The target is methylated-DNA--protein-cysteine methyltransferase: MFRSKKIQTPLGEMLAIKSEKGLCMLEFFDGKSTEKQLKEIENLGEILEKDDEILNRLETELNNYFKGNLKEFTIPLDLIGTDFQKKVWNELIKIPFGETRSYKDQSIAVGDLLAIRAVANANGKNKIAIVVPCHRVIGSDGSLTGYAGGKKRKQFLLELESKQLNLF

The starting antibody Fv, with VH and VL each numbered sequentially: VH: EVQLVESGGGLVQPGGSLRLSCAASGFTFSLYAMNWVRQAPGKGLEWVGFINMEVFGSTTEYSTSVKGRFTISRDNSKNTLYLQMNSLRAEDTAVYYCARQFPMGLLDFWGQGTLVTVSS VL: DIQMTQSPSSLSASVGDRVTITCRASSSVDDVHWYQQKPGKAPKLLIYDTDKLASGVPSRFSGSGSGTDYTLTISSLQPEDFATYYCQQDDSYPYTFGQGTKLEIK

Here is the predicted structure of the unmutated complex.
């Protein structure tokens, strides 16, 4: 049984979906992969748009994140994907607020330097935008390609996180 | 149910000053950059400038036609955007719109506008 | 400043027609946005990031382009589509609009 909530953000409306275990999807409605990811969850069970304590807490944490008042999310997660995808996504979670990695460095952290393309692909299939910080992985040349929410959103998130570190 | 309501337009003499307000509701105002856009009677749209969201220091940018004469400010506690217009000229005659920005210069919601007429 | 030049400045067409409006930037931009404005009303976002429809916009509207050349297409013109259309760049300050294309019923 899944529950959903629509959450307004400065980067657009997002769809949040949780299972009984935790948040399993958070994506922009106009995101490249959002329709496919929603279908994947619909195949696992019924989704109800209904009040939920964890989804309300997520909305509060997202608002504080966009205000610059939150550096770590506390929402429990339910990562749904292959074992390889979960390995990549768990390494994303370790990237601190305001820091970045190259795709090469992310591949090293995953323990599979030779699979940079497969790691990048798994990175791009992340269903939990912002909270699982795939925006913190950038090209070795500094390029911002490969973000499902688009280059403008990735740039915004990186600037937000950089500004907060610079205010120390 | 985003709403933006401009006010403060009217008739003013050249060289005069006028302050426009834009009351915002239905969204968390401090999390958005806000813009002013104007439209002279029978003419097209002209971007006036913007003010950034609070987390980015509420910095401003202006079109060259108004820079030095107009000042954009915001009061996040009152959910209000302002445009202070000084040294007004006849060519500043226009309907002035406030607009919400998302995420760069995309203007996803607009107010109804308020008319400013600069005439002797 | 990046100048946005729309073509044509005005256009007469019949219900059911396919209509194409072009927008040319004086230098390369990443994306263009399109706005619809009816007489006496504020502009309304129609298409953003070149080809994405704003909420509630019918699928007969589409956008395309890259670099300096962008288009708005209405595949089968409806009576409510008679309006003025503006393109806009947000690649650099100042943000600029095209001069507008007035679409009139024939």
């Amino acid at each position: 049984m899944f529950r959903s909530k629509k959450i307004q953000t400065p980067l657009g409306e997002m769809l949040a979906i949780k299972s009984e275990k935790g948040l399993c999807m958070l994506e922009f409605f106009d995101g490249k992969s959002t329709e496919k990811q929603l279908k994947e969850i619909e195949n696992l069970g019924e989704i109800l748009e209904k009040d939920d304590e964890i989804l309300n807490r997520l909305e509060t944490e997202l608002n504080n994140y966009f205000k610059g008042n939150l550096k770590e999310f506390t929402i429990p997660l339910d990562l749904i994907g292959t074992d390889f995808q979960k390995k990549v996504w768990n390494e994303l979670i370790k990237i601190p607020f305001g820091e970045t990695r190259s795709y090469k460095d992310q591949s090293i952290a995953v323990g599979d330097l030779l699979a940079i393309r497969a790691v990048a692909n798994a990175n791009g299939k992340n269903k939990i935008a912002i909270v699982v910080p795939c925006h913190r992985v950038i090209g070795s040349d500094g390029s911002l390609t490969g973000y499902a929410g688009g280059k403008k959103r990735k740039q915004f998130l990186l600037e937000l996180e950089s500004k907060q570190l610079n205010l120390f | 149910e985003v709403q933006l309501v401009e006010s403060g337009g009217g008739l003013v003499q050249p060289g005069g000053s006028l302050r426009l307000s834009c009351a915002a509701s239905g969204f968390t105002f401090s999390l958005y950059a806000m813009n002013w856009v104007r439209q002279a009677p029978g003419k097209g749209l002209e971007w006036v400038g913007f003010i950034n969201m609070e987390v980015f220091g509420s910095t401003t940018e202006y079109s060259t036609s108004v820079k030095g004469r107009f000042t954009i400010s915001r009061d996040n506690s009152k959910n209000t955007l302002y445009l202070q217009m000084n040294s007004l000229r006849a060519e500043d005659t226009a309907v002035y719109y406030c607009a919400r920005q998302f995420p760069m210069g995309l203007l996803d919601f607009w107010g109804q506008g308020t008319l400013v007429t600069v005439s002797s | 400043d990046i100048q946005m030049t729309q073509s044509p400045s005005s256009l007469s067409a019949s219900v059911g027609d396919r209509v194409t409006i072009t927008c040319r930037a004086s230098s390369s931009v990443d994306d263009v946005h399109w706005y619809q404005q009816k007489p006496g009303k504020a502009p309304k976002l129609l298409i953003y990031d070149t080809d994405k429809l704003a909420s509630g916009v019918p699928s007969r509207f589409s956008g395309s382009g890259s670099g300096t050349d962008y288009t708005l297409t209405i595949s089968s013109l409806q009576p409510e589509d008679f309006a003025t259309y503006y393109c806009q760049q947000d690649d650099s300050y100042p943000y600029t609009f095209g001069q507008g294309t007035k679409l009139e019923i024939k």

All structures and binding effects here are computed, not measured.

Step 1. Are VH Tyr32Leu and VL Asp90Tyr together predicted to gain affinity?

Result: No, predicted affinity falls, and the starting design stays. In CDR-H1, VH Tyr32 hydrogen-bonds to the backbone of target Thr9 and rests against Thr9 and Pro10; leucine keeps only Pro10. In CDR-L3, VL Tyr90 still touches target Lys152 but cannot form aspartate's salt bridge. Either polar loss could explain the decline.

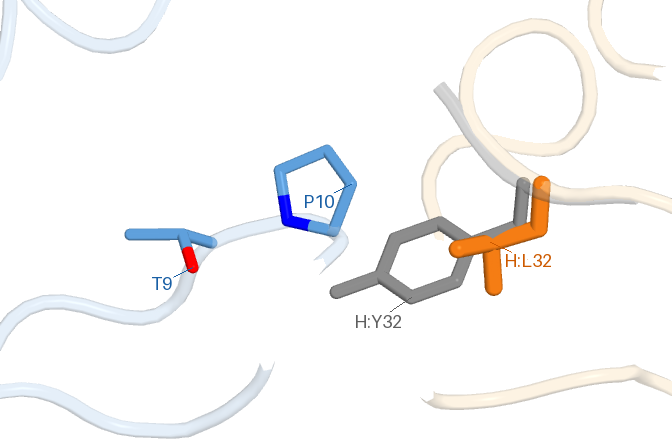
VH Tyr32Leu beside target Thr9 and Pro10, with the old side chain gray, the new one orange and the target residues blue. Only one of the repeated predictions is pictured each time, with dashes for its possible hydrogen bonds; the discussion ignores those that don't recur across predictions.

Step 2. What verdict describes the predicted binding effect of VH Leu31Ile with VH Pro103Ala?

Result: Improvement. VH Ile31 keeps target Pro10, Phe66 and Lys67 and adds Asn63. In CDR-H3, VH Ala103 trades proline's contact with target Leu11 for a backbone-to-backbone hydrogen bond with Pro10. Alanine has the backbone NH that proline lacks, a plausible advantage, though neither substitution is tested alone. Both carry forward.

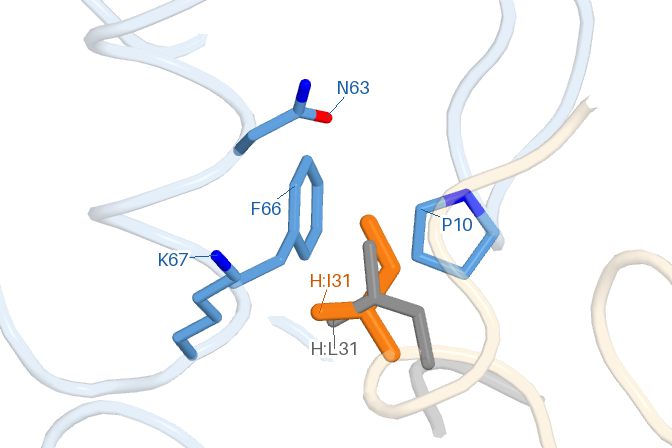
VH Leu31Ile with target Pro10, Asn63, Phe66 and Lys67.

Step 3. Are VH Ile31Leu and VH Phe56Met together expected to enhance or reduce affinity?

Result: They are expected to reduce it, and both are dropped. VH Leu31 loses target Asn63. In CDR-H2, VH Met56 meets the same helical patch as phenylalanine: target Phe156, Glu159, Leu160 and Lys163. A flexible chain may cover it less well than a flat ring. New polar contacts elsewhere evidently do not compensate.

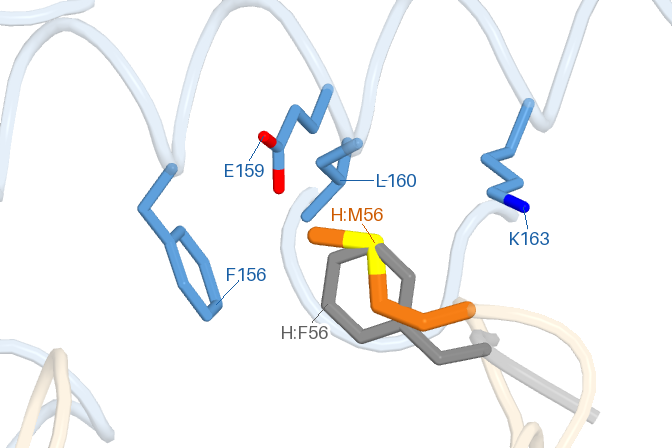
VH Phe56Met against target Phe156, Glu159, Leu160 and Lys163.

Step 4. How does the combination of VH Thr28Ile, Ser58Gly and Phe102Leu look for binding?

Result: Promising, as modelled binding improves, and all three are kept. VH residue 28 only grazes the target before and after, and VH residue 58 has no lasting contact either way. VH Leu102 sits against target Pro10, whereas phenylalanine met Gly12. Nearby, VH Ala103 gains target Phe156, and VH Met104 gains target Leu11 and Arg153. CDR-H3 may be settling in better, but no single substitution can take the credit.

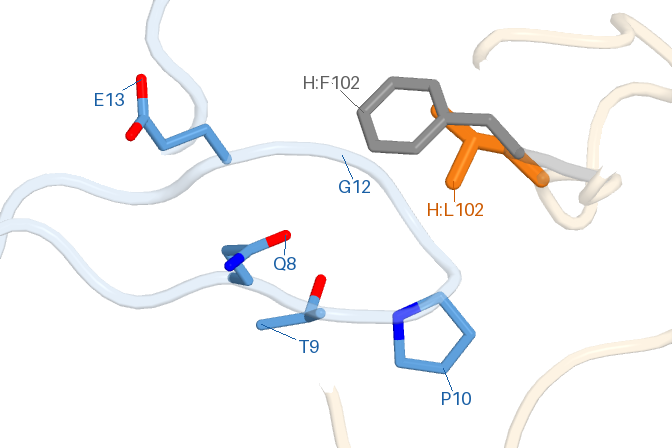
VH Phe102Leu near target Gln8, Thr9, Pro10, Gly12 and Glu13.

Step 5. Which label fits VH Ile28Val with VH Ile31Leu: beneficial, detrimental or neutral?

Result: Neutral, by prediction, so the best design so far stands. VH residue 28 still just brushes target Asn63 and Lys67. VH Leu31 keeps isoleucine's partners and adds target Asn63, which isoleucine no longer holds in this design. That contact appears to matter little.

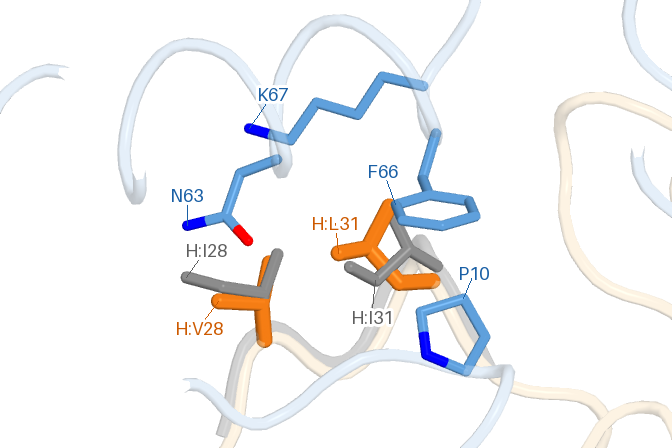
VH Ile31Leu and Ile28Val with target Pro10, Asn63, Phe66 and Lys67.

Step 6. Should we expect VH Met104Phe to boost binding?

Result: Yes, a boost is predicted, and the substitution is kept. Methionine at this CDR-H3 position touches target Leu11, Lys152 and Arg153, while phenylalanine touches only Lys152. The ring may fit well along lysine's hydrocarbon stem, but the contacts alone do not explain the gain.

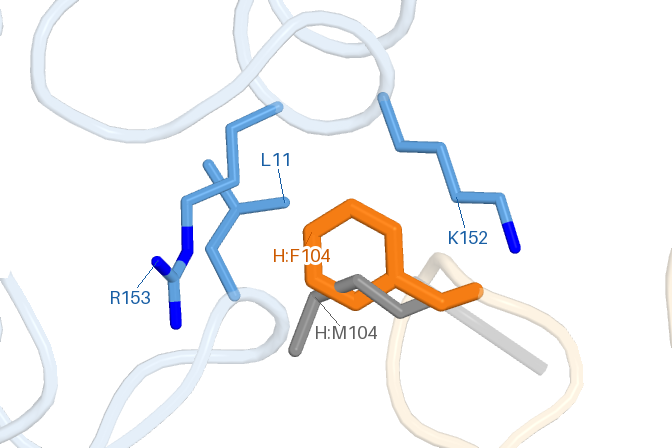
VH Met104Phe beside target Leu11, Lys152 and Arg153.

Step 7. Do VH Tyr32Glu, Val55Thr and Arg100Tyr add up to a predicted gain of affinity?

Result: No, computed affinity drops sharply, and none is kept. The variant cannot be placed reliably, so its contacts are unknown. Beforehand, VH Tyr32 and VH Arg100 hydrogen-bond to target Thr9 and Gln8 respectively, and VH Val55 lies against target Lys67, Gly68 and Leu160. Disturbing these together may remove too much support.

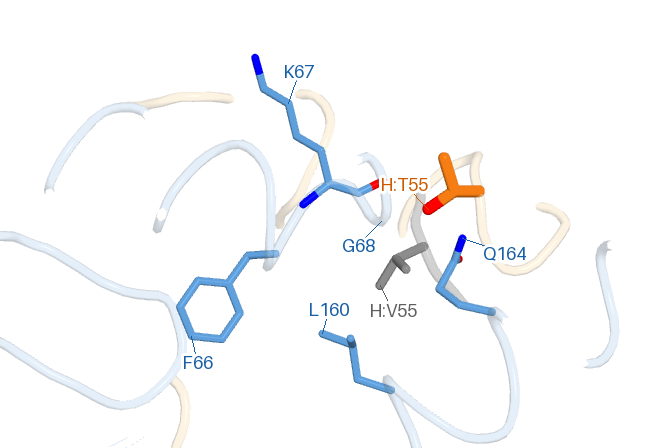
VH Val55Thr, laid onto the earlier design's pose, near target Phe66, Lys67, Gly68, Leu160 and Gln164.

Step 8. What is the predicted binding consequence of VH Ile31Leu with VH Phe104Leu?

Result: Decline. VH Leu31 exchanges target Pro10 for Asn63, and VH Met53 loses target Phe66. VH Leu104 keeps target Lys152 and adds Arg153. As with methionine, reaching more neighbors seems not to make up for the missing ring. The pair is discarded.

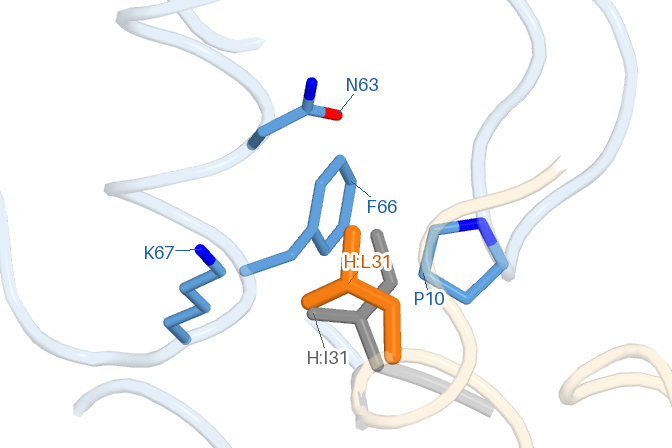
VH Ile31Leu among target Pro10, Asn63, Phe66 and Lys67.

Step 9. Is VH Phe56Arg with VL Tyr48His expected to be affinity-enhancing or affinity-reducing?

Result: Expected to be reducing, so neither stays. VH Arg56 keeps target Phe156 and forms a salt bridge with Glu159, but leaves Leu160 and Lys163. In the framework, VL His48 touches target Asp30 without tyrosine's hydrogen bond. The new charge pair apparently cannot repay these losses.

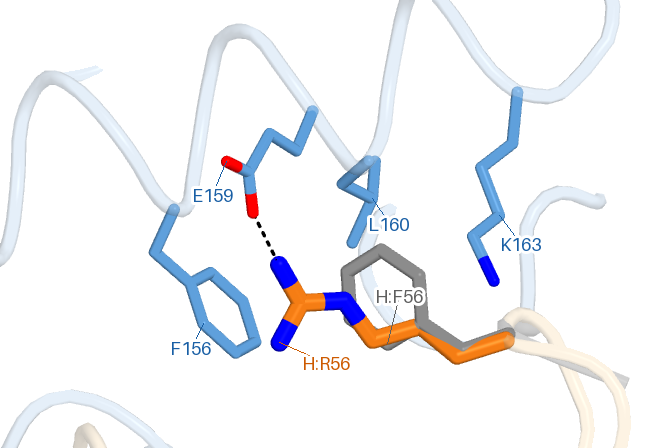
VH Phe56Arg with target Phe156, Glu159, Leu160 and Lys163.

Step 10. How does VH Ile31Leu with VL Tyr48Pro look for binding?

Result: Unremarkable, with predicted binding about the same, and neither is adopted. VL Pro48 gives up target Asp30, suggesting that contact is dispensable, although gains elsewhere, including a salt bridge from VL Asp30 to target Lys151, may compensate. VH Leu31 shifts just as in step 8, which points toward VH Phe104Leu as the likelier cause of that decline.

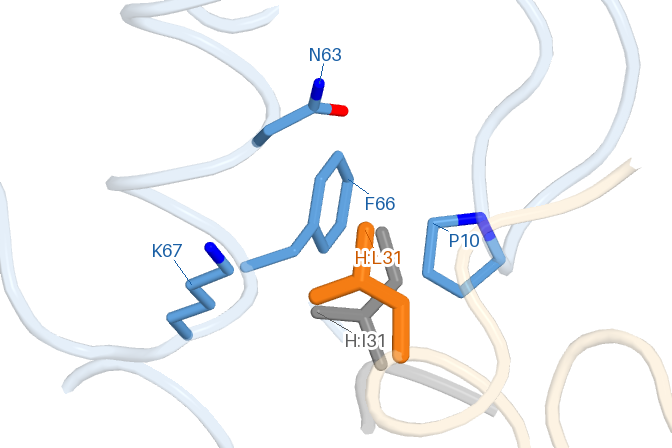
VH Ile31Leu beside target Pro10, Asn63, Phe66 and Lys67.

Step 11. Is VH Leu102Phe beneficial, detrimental or neutral?

Result: Detrimental to predicted binding, so leucine remains. The ring leaves target Pro10 for Leu11 and Gly12, and VH Arg100 loses its hydrogen bond to target Gln8. This reversal isolates part of step 4 and suggests that the smaller side chain fits this target loop better.

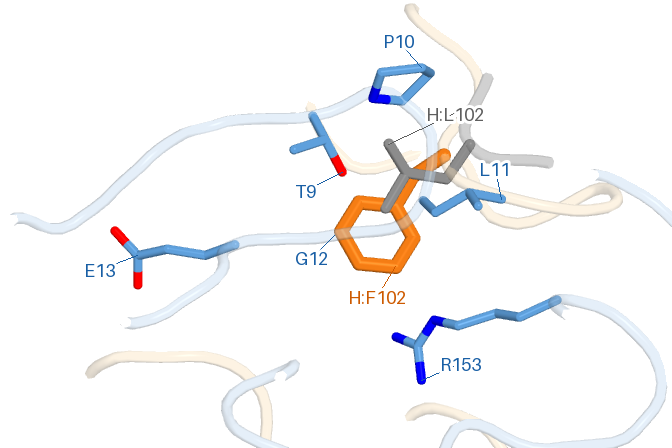
VH Leu102Phe near target Thr9, Pro10, Leu11, Gly12, Glu13 and Arg153.

Step 12. Should we expect VH Val55Ile with VH Phe56Tyr to boost binding?

Result: No, expect a decline, and both are set aside. VH Ile55 keeps valine's contacts and adds target Gln164. VH Tyr56 hydrogen-bonds to the backbone of target Leu160, but its packing shrinks to Lys163. The salt bridge from VL Asp90 to target Lys152 also disappears, so several losses may contribute.

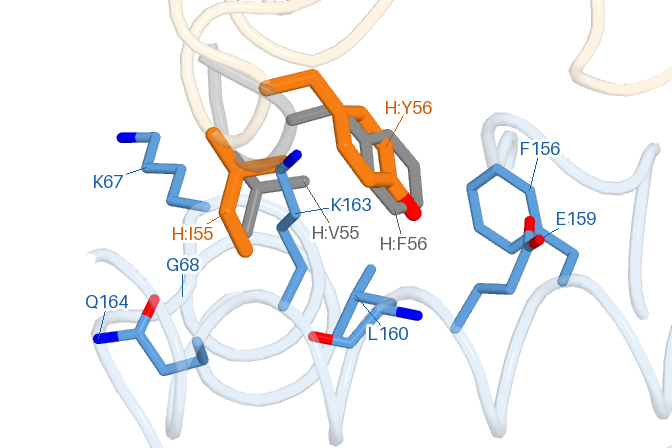
VH Phe56Tyr and Val55Ile with target Lys67, Gly68, Phe156, Glu159, Leu160, Lys163 and Gln164.

Step 13. Is VH Phe56Tyr alone predicted to be a gain-of-affinity substitution?

Result: No, it lowers modelled affinity, and phenylalanine stays. Tyrosine again bonds to the backbone of target Leu160 and loses Glu159, while VH Val55 slips off target Leu160. Accommodating the hydroxyl may cost more in packing than the bond returns.

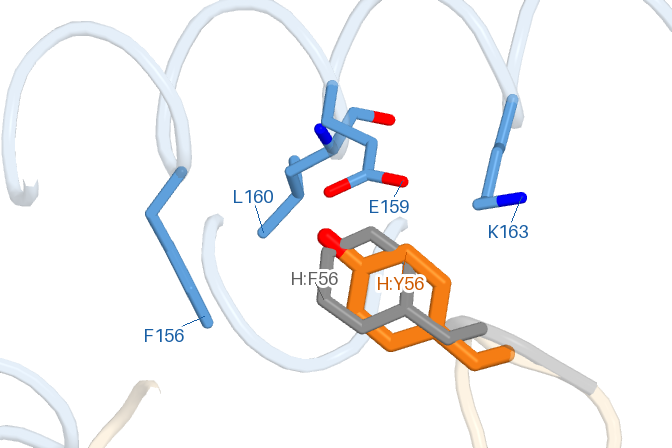
VH Phe56Tyr against target Phe156, Glu159, Leu160 and Lys163.

Step 14. What word sums up the predicted binding effect of VH Ile31Val, Val55Gln and Phe56Trp?

Result: Decline, and a steep one, so none is retained. VH Val31 keeps isoleucine's contacts. VH Gln55 hydrogen-bonds to the backbone of target Phe66 and Lys67 but loses Gly68 and Leu160. The bulky VH Trp56 reaches target Asn166 instead of Leu160 and Lys163. Uncovering the hydrophobic target Leu160 is a plausible cause.

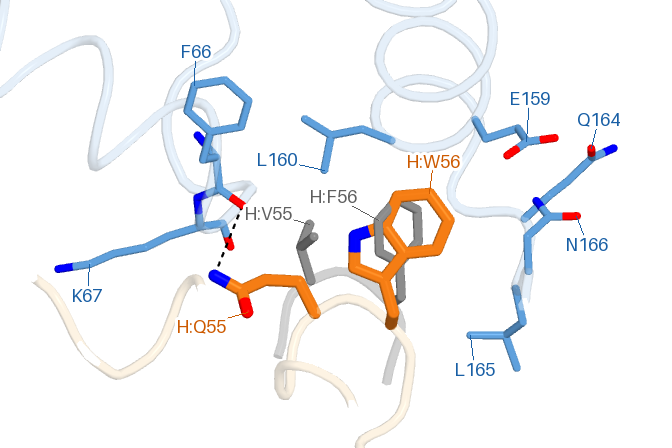
VH Phe56Trp and Val55Gln near target Phe66, Lys67, Glu159, Leu160 and Asn166.

The best design overall comes from step 6 and is predicted to bind far better than the start, with a confidently modelled interface. It carries VH Thr28Ile, Leu31Ile, Ser58Gly, Phe102Leu, Pro103Ala and Met104Phe: VH: EVQLVESGGGLVQPGGSLRLSCAASGFIFSIYAMNWVRQAPGKGLEWVGFINMEVFGGTTEYSTSVKGRFTISRDNSKNTLYLQMNSLRAEDTAVYYCARQLAFGLLDFWGQGTLVTVSS VL: DIQMTQSPSSLSASVGDRVTITCRASSSVDDVHWYQQKPGKAPKLLIYDTDKLASGVPSRFSGSGSGTDYTLTISSLQPEDFATYYCQQDDSYPYTFGQGTKLEIK

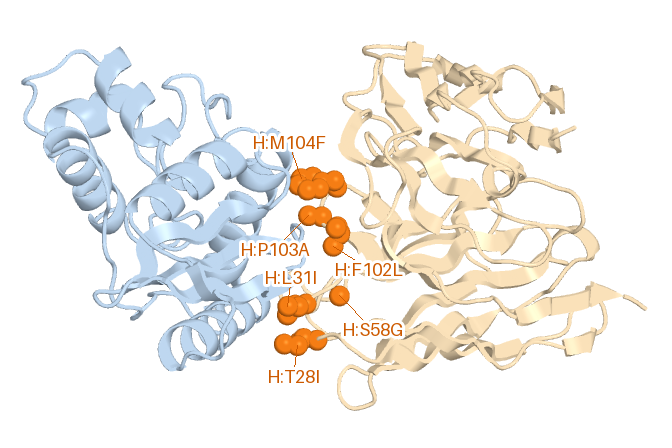
The final complex, with the target pale blue, the binder pale orange and side chains that differ from the start as orange spheres.

For this target, the predictions favor well-fitted hydrophobic side chains supported by polar anchors. Around the target's Pro10 loop, they favor leucine at VH 102, alongside the hydrogen bonds of VH Tyr32, Arg100 and Ala103, though those three are never tested singly. VH 31 accepts isoleucine or leucine. Along the target's helical surface from Lys152 to Lys163, they favor phenylalanine at VH 56 and VH 104, with VH Val55 covering target Leu160 and VL Asp90 pairing with target Lys152.

The same predictions argue against a phenylalanine ring at VH 102, against replacing several anchors at once, and against trading hydrophobic packing at VH 55 and 56 for new hydrogen bonds or salt bridges.